The target is a sequence annotated as the large subunit of the splicing factor U2 snRNP auxiliary factor, from Betaproteobacteria, and may be a single domain of it: MATIFISSLPFRADEAFIRNLFSPFGRVVSVDLHADWVNPTHEPYAYVDLETSDPKLAVDALDGQKFGQNHIRVHKRVILPTSPVKAV

The starting binder is a nanobody (VHH): EVQLVESGGRLVRTGGSLRLSCAASGFTSSNTIMGWFRQAPGKEREVVAAILVSTGKAWHADFVKGRFTISRDNAKNTVYLQMNSLKPEDTAVYYCAALEFTDSPEVYTYWGQGTQVTVSS

The site centres on a largely hydrophobic helical surface of the target, formed by F17, N20, L21, P24, F25, L57, A61 and L62. Beside it, a strand carrying Q65, K66 and F67 leads into a loop at G68. The nanobody meets this site with its three CDR loops and framework residues such as F37 and V47. Numbering is sequential along each chain and follows no antibody scheme.

All structures and outcomes here are computational predictions, not laboratory measurements. Each variant is compared with the parent sequence, meaning the best design so far, and replaces it only by outperforming it.

## Variant 1: I33V

The CDR1 substitution I33V gives a predicted gain and is carried forward. Isoleucine rests against target A61 and Q65, whereas valine, one carbon smaller, only grazes them. Elsewhere, the binder's V47 backbone gains a hydrogen bond to target S53, binder P105 meets target F67, and binder E44 no longer sits near the like-charged target E51. The smaller residue may let the whole nanobody settle more comfortably.

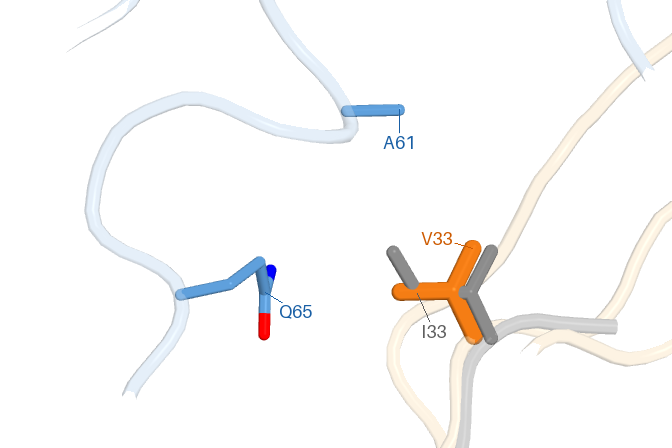
I33V beside target A61 and Q65, with the old side chain gray, the new one orange and target residues blue. The close-ups each come from a single predicted structure, whose polar contacts are dashed; the text counts only contacts that most of the models share.

## Variant 2: L99V, D103I, T109P

Together, L99V, D103I and T109P in CDR3 bring a large predicted loss, with no reliable binding pose. In the parent, binder L99 covers target P24 and F25, D103 touches target G68, and T109 hydrogen-bonds to the target's N20 backbone. Valine has less reach and proline lacks threonine's hydroxyl, but their separate effects are unknown.

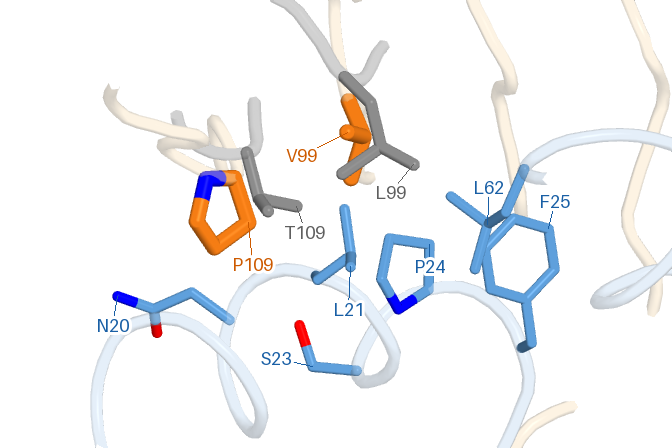
L99V and T109P near target N20, P24 and F25.

## Variant 3: E106S

The predicted effect of E106S is neutral, so the parent sequence stays. Both glutamate and serine at this CDR3 position merely brush target F17 and F67, suggesting that the charge contributes little.

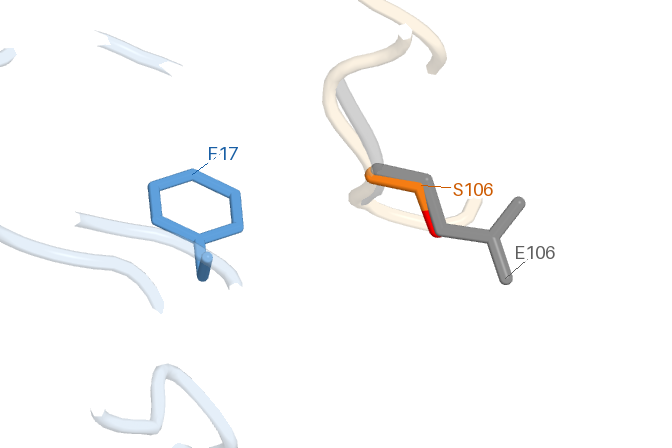
E106S beside target F17.

## Variant 4: S54K

With S54K in CDR2, the nanobody underperforms in silico. Neither side chain holds a steady contact with the target. Binder P105 loses its packing against target F67, but the contacts do not explain how lysine would cause that.

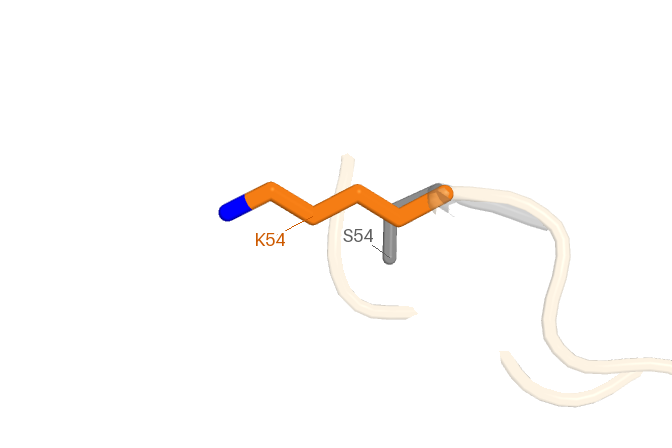
S54K, with no target residue near enough to draw.

## Variant 5: F101I, V107A, T109S

For F101I, V107A and T109S, the predicted effect is strongly negative, and the binder cannot be placed confidently. In the parent's CDR3, F101 lies against target L21, Q65 and F67, and V107 against target F17, N20, L21 and F67. Shrinking both plausibly strips away buried hydrophobic surface, although T109S may contribute too.

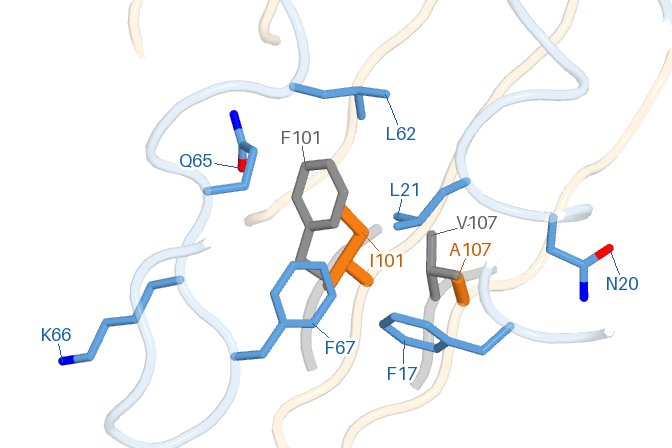
V107A and F101I among target F17, L21, Q65 and F67.

## Variant 6: V53T, D103G, T109L

The variant carrying V53T, D103G and T109L outperforms in silico and becomes the parent sequence. In CDR3, G103 forms a backbone-to-backbone hydrogen bond with target G68, where aspartate only packed, perhaps because glycine lets the loop bend more freely. Binder L109 leans on target N20, giving up threonine's hydrogen bond there and its contact with target P24. CDR2 position 53 makes no steady contact either way.

The pose also shifts. Binder N31 moves its hydrogen bond from the target's K66 backbone to Q65, and binder V33 takes over target F25 from framework F37 and V47. No single substitution can be credited.

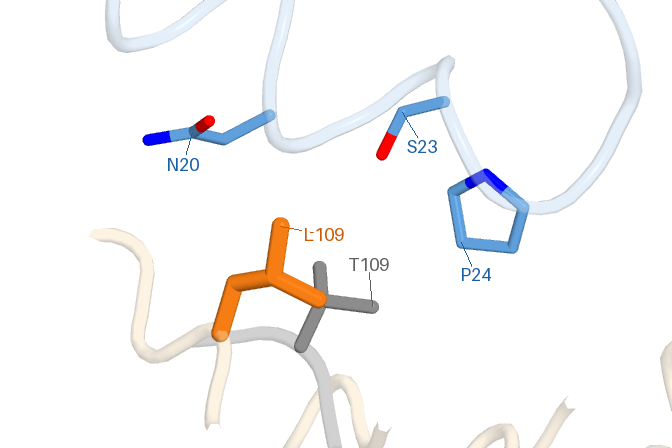
T109L beside target N20, S23 and P24.

## Variant 7: P105G

P105G produces a large predicted loss. This CDR3 proline sits against target G68, while glycine only skims that residue and target P10, F17 and F67. Binder F37, V47 and L52 also lose packing against target S23, P24 and A61, respectively. Such scattered changes suggest that a more flexible loop unsettles the wider interface.

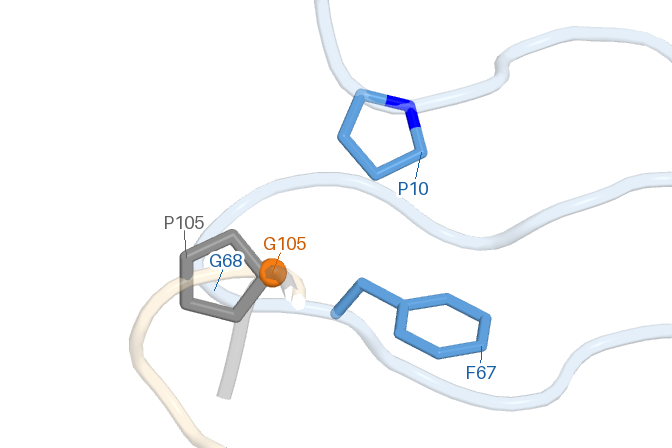
P105G near target P10, F67 and G68.

## Variant 8: L52I, A58L, G103L

Combining L52I, A58L and G103L has a strongly negative predicted effect and leaves the pose uncertain. In the parent's CDR2, L52 contacts target L57 and A61, while A58 hardly reaches target L57. Leucine at binder position 103 may hinder the backbone bond to target G68, though reshaping CDR2 could matter as much.

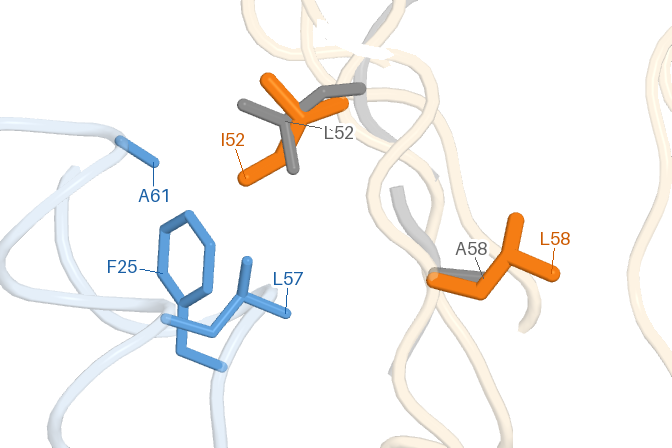
L52I and A58L overlaid on the parent's pose, near target F25, L57 and A61.

## Variant 9: L52V, F101D, V107M

With L52V, F101D and V107M, the design underperforms badly in silico, and no dependable pose emerges. Binder F101 normally nestles among target L21, L62, Q65 and F67, a mostly nonpolar setting where burying aspartate should be costly. The other substitutions also alter hydrophobic contacts, so the cause is not isolated.

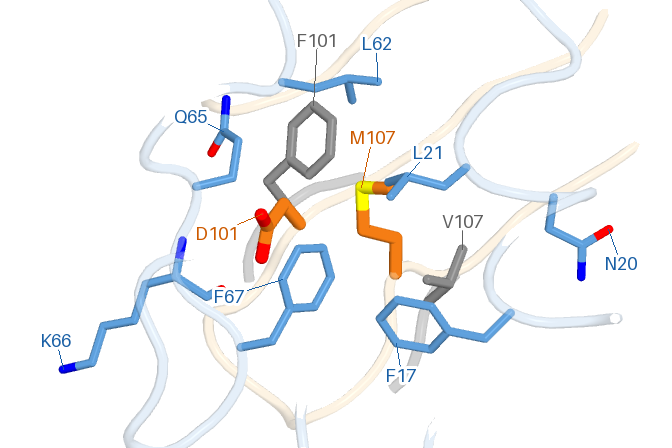
V107M and F101D overlaid on the parent's pose, near target F17, L21, L62 and F67.

## Variant 10: V33I, G103D, P105G

V33I, G103D and P105G together give a predicted loss. Binder I33 contacts target Q65 where valine met P24 and F25, D103 loses the backbone bond to target G68, and G105 makes only glancing contacts. The pose shifts, returning binder N31 to the target's K66 backbone. The loss is milder than with P105G alone, so glycine's cost may depend on its surroundings.

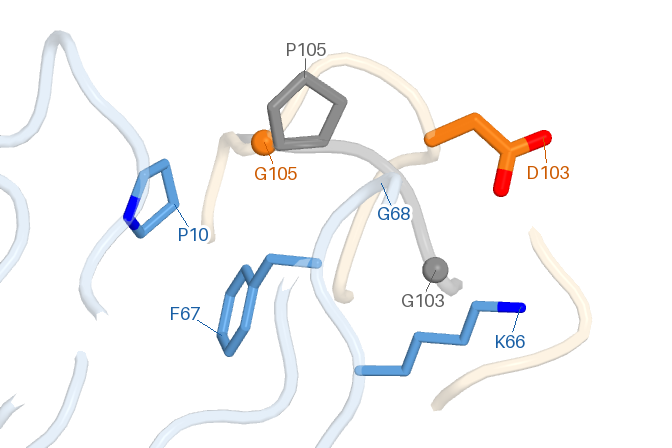
P105G and G103D near target P10, K66, F67 and G68.

## Variant 11: P105W

The predicted effect of P105W is strongly negative. The parent's proline fits against target G68, but the tryptophan variant has no trustworthy pose. Its double ring is probably too bulky for the space beside this target loop.

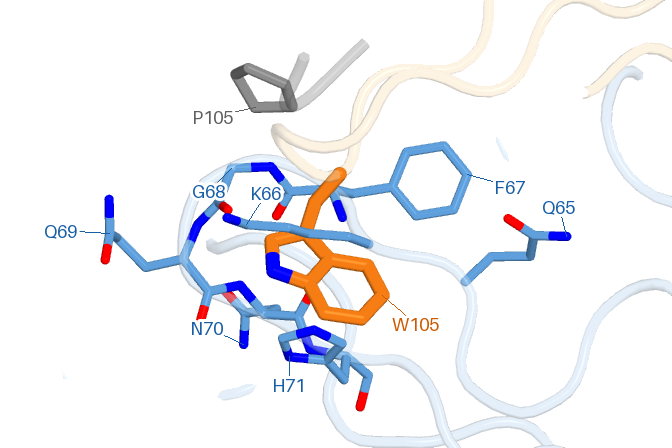
P105W overlaid on the parent's pose, beside target Q65 through H71.

## Variant 12: T32V, A58S, Y108D

T32V, A58S and Y108D yield a predicted gain, and all three enter the parent sequence. Binder positions 32 in CDR1 and 108 in CDR3 have no steady target contact before or after, and position 58 still just grazes target L57. Binder S104, however, gains a backbone-to-backbone hydrogen bond with target G68. An indirect effect on loop shape is plausible, but the contacts do not reveal which substitution is responsible.

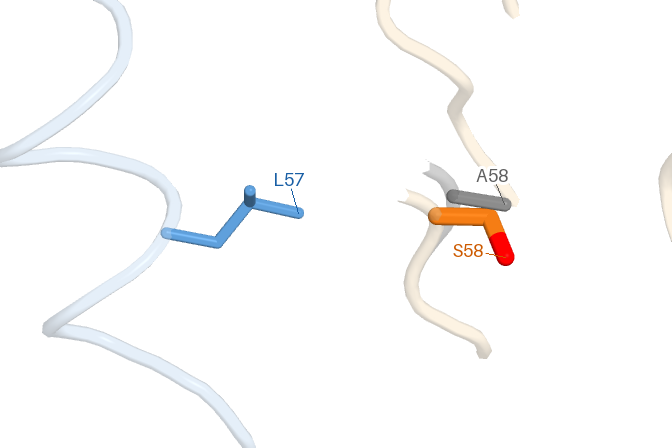
A58S beside target L57.

## Variant 13: V33R

V33R leads to a large predicted loss, with no convincing placement of the binder. Valine sits against the ring of target F25. Arginine is long and charged, and likely cannot fit this nonpolar spot while staying solvated.

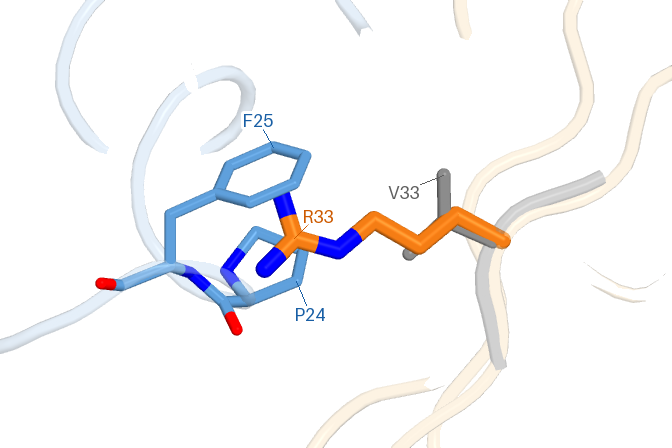
V33R overlaid on the parent's pose, near target P24 and F25.

## Variant 14: P105L

P105L performs about as well as the parent in silico and is not kept. Leucine rests on target G68 just as proline does. Given the glycine and tryptophan results, this position seems to need a moderately sized side chain more than proline's ring specifically.

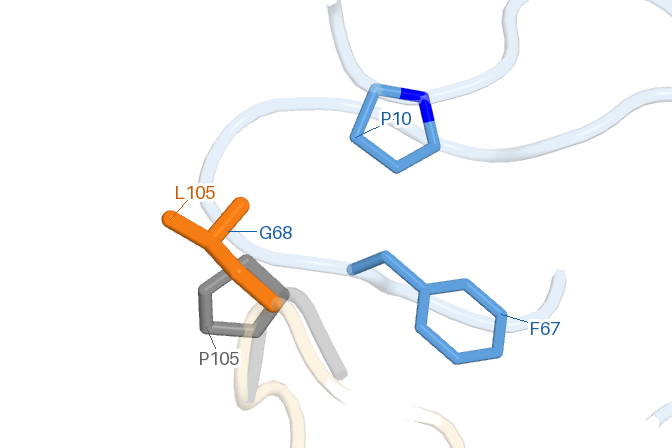
P105L near target P10, F67 and G68.

## Variant 15: L52Y, L99V, E106Y

The combination L52Y, L99V and E106Y underperforms by a wide margin in silico. Binder Y52 gives up leucine's packing against target L57 and A61 and scarcely reaches target Q65. Binder V99 keeps target P24 but loses L21, while position 106 stays peripheral. A new salt bridge between binder K57 and target D60 apparently cannot offset the lost hydrophobic contacts.

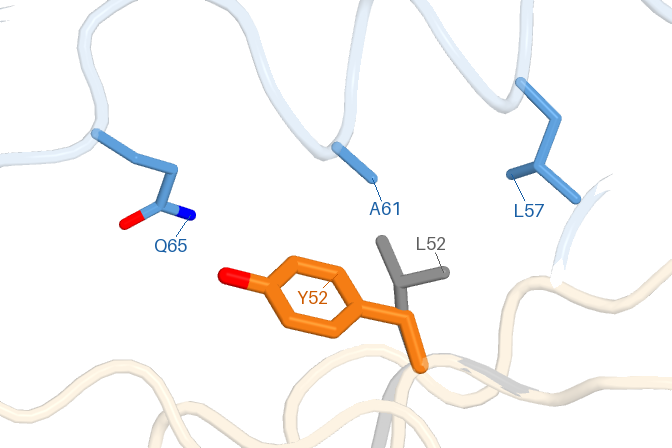
L52Y near target L57, A61 and Q65.

## Variant 16: L52I, L99I, F101D

L52I, L99I and F101D cause a large predicted loss, leaving no reliable pose. Aspartate again replaces the ring that lies against target L62, Q65 and F67. That is the harshest chemical change, but isoleucine branches closer to the backbone than leucine and could also spoil packing at binder positions 52 and 99.

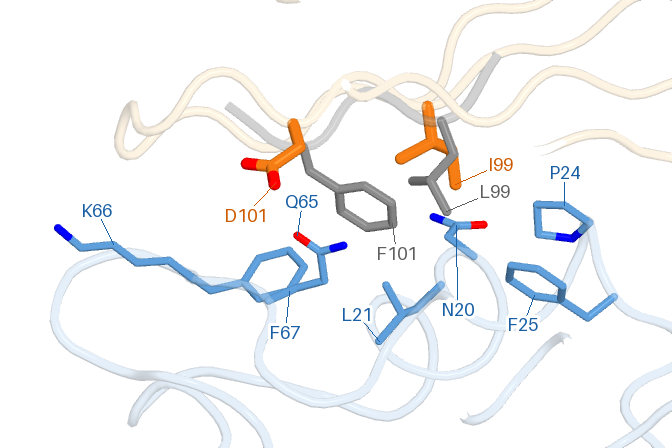
F101D and L99I overlaid on the parent's pose, near target L21, P24, Q65 and F67.

## Variant 17: V33L, W59P, G103M

For V33L, W59P and G103M, the predicted effect is strongly negative and the pose is unresolved. The parent's W59, in CDR2, spans target F25, G26, D54 and L57, a surface proline is unlikely to cover. Added bulk at binder positions 33 and 103 may also interfere at target F25 and G68.

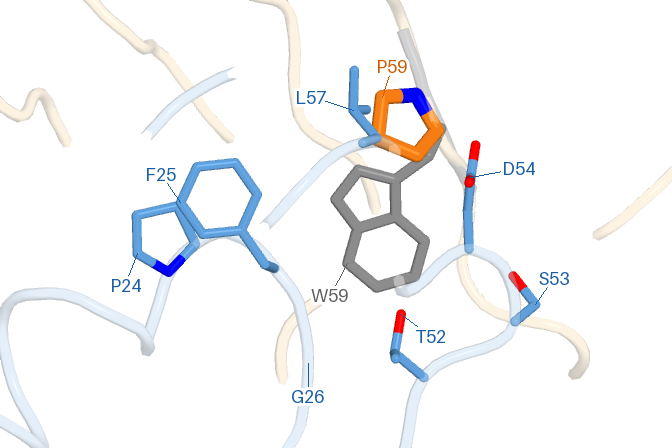
W59P overlaid on the parent's pose, near target F25, G26, D54 and L57.

## Variant 18: F101S, G103H, E106D

With F101S, G103H and E106D, the nanobody greatly underperforms in silico. Binder S101 hydrogen-bonds to target Q65 but loses phenylalanine's packing, and H103 forfeits the backbone bond to target G68. Position 106 remains marginal. The new polar contact seems a poor exchange for what disappears, which includes the bond from binder N31 to target Q65.

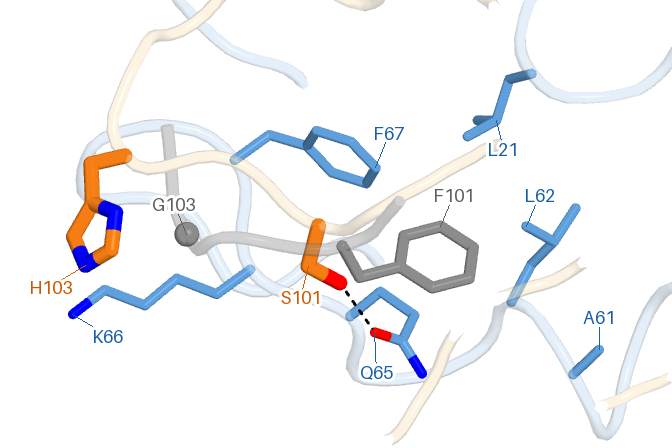
F101S and G103H near target L62, Q65, K66 and F67.

## Variant 19: S58R, L99Y, G103D

S58R, L99Y and G103D result in a large predicted loss. Yet binder Y99 keeps its packing and adds a hydrogen bond to the target's L21 backbone, while D103 retains the bond to target G68 and forms a salt bridge with target K66. Binder R58 hardly touches target L57, and binder L52 loses its contact with that residue. These contacts do not explain so large a drop, a reminder that extra polar bonds need not improve a design.

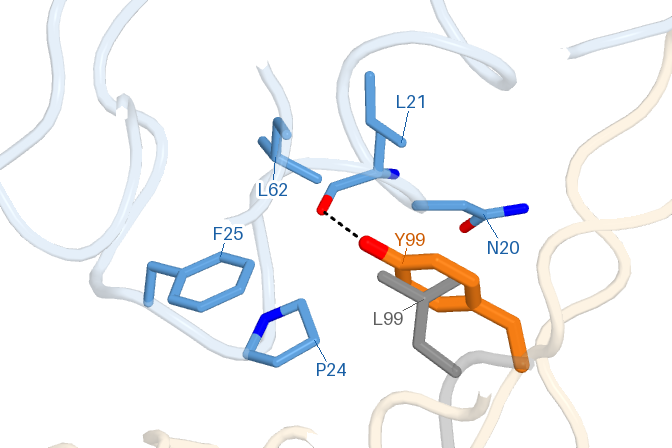
L99Y near target L21, P24 and F25.

## The resulting design

The best design overall is variant 12: EVQLVESGGRLVRTGGSLRLSCAASGFTSSNVVMGWFRQAPGKEREVVAAILTSTGKSWHADFVKGRFTISRDNAKNTVYLQMNSLKPEDTAVYYCAALEFTGSPEVDLYWGQGTQVTVSS

It carries T32V, I33V, V53T, A58S, D103G, Y108D and T109L. It far outperforms the starting nanobody in silico, and its interface is predicted with confidence.

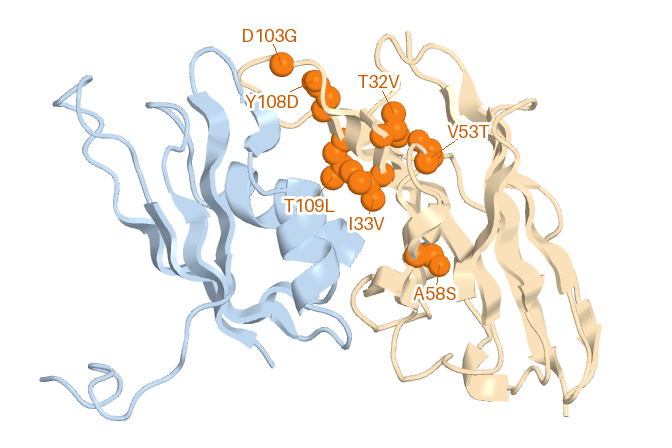
The final complex, with the target pale blue, the binder pale orange and side chains that differ from the start as orange spheres.

## What this target wants

The predictions favor well-fitted hydrophobic side chains across the target's helices. In CDR3, that means leucine at 99 on target L21 and P24, phenylalanine at 101 on target L62, Q65 and F67, and valine at 107 on target F17, N20 and L21. CDR2 supplies leucine at 52 for target L57 and A61, and a broad tryptophan at 59 reaching from target F25 to L57. Support for these choices comes from contacts and combined substitutions, whereas single substitutions back the small valine at binder position 33. Framework F37 and V47 add cover around target P24.

At the edge of the site, the models favor a hydrogen bond from binder N31 to target Q65, backbone bonds from binder G103 and S104 to target G68, and proline or leucine at binder position 105. Position 106 tolerates serine.

The predictions argue against arginine at binder position 33, lysine at 54, and glycine or tryptophan at 105. With less certainty about individual causes, they also disfavor small or charged residues at 101, replacing G103 or W59, and trading away the leucines at 52 and 99, even for new hydrogen bonds or salt bridges.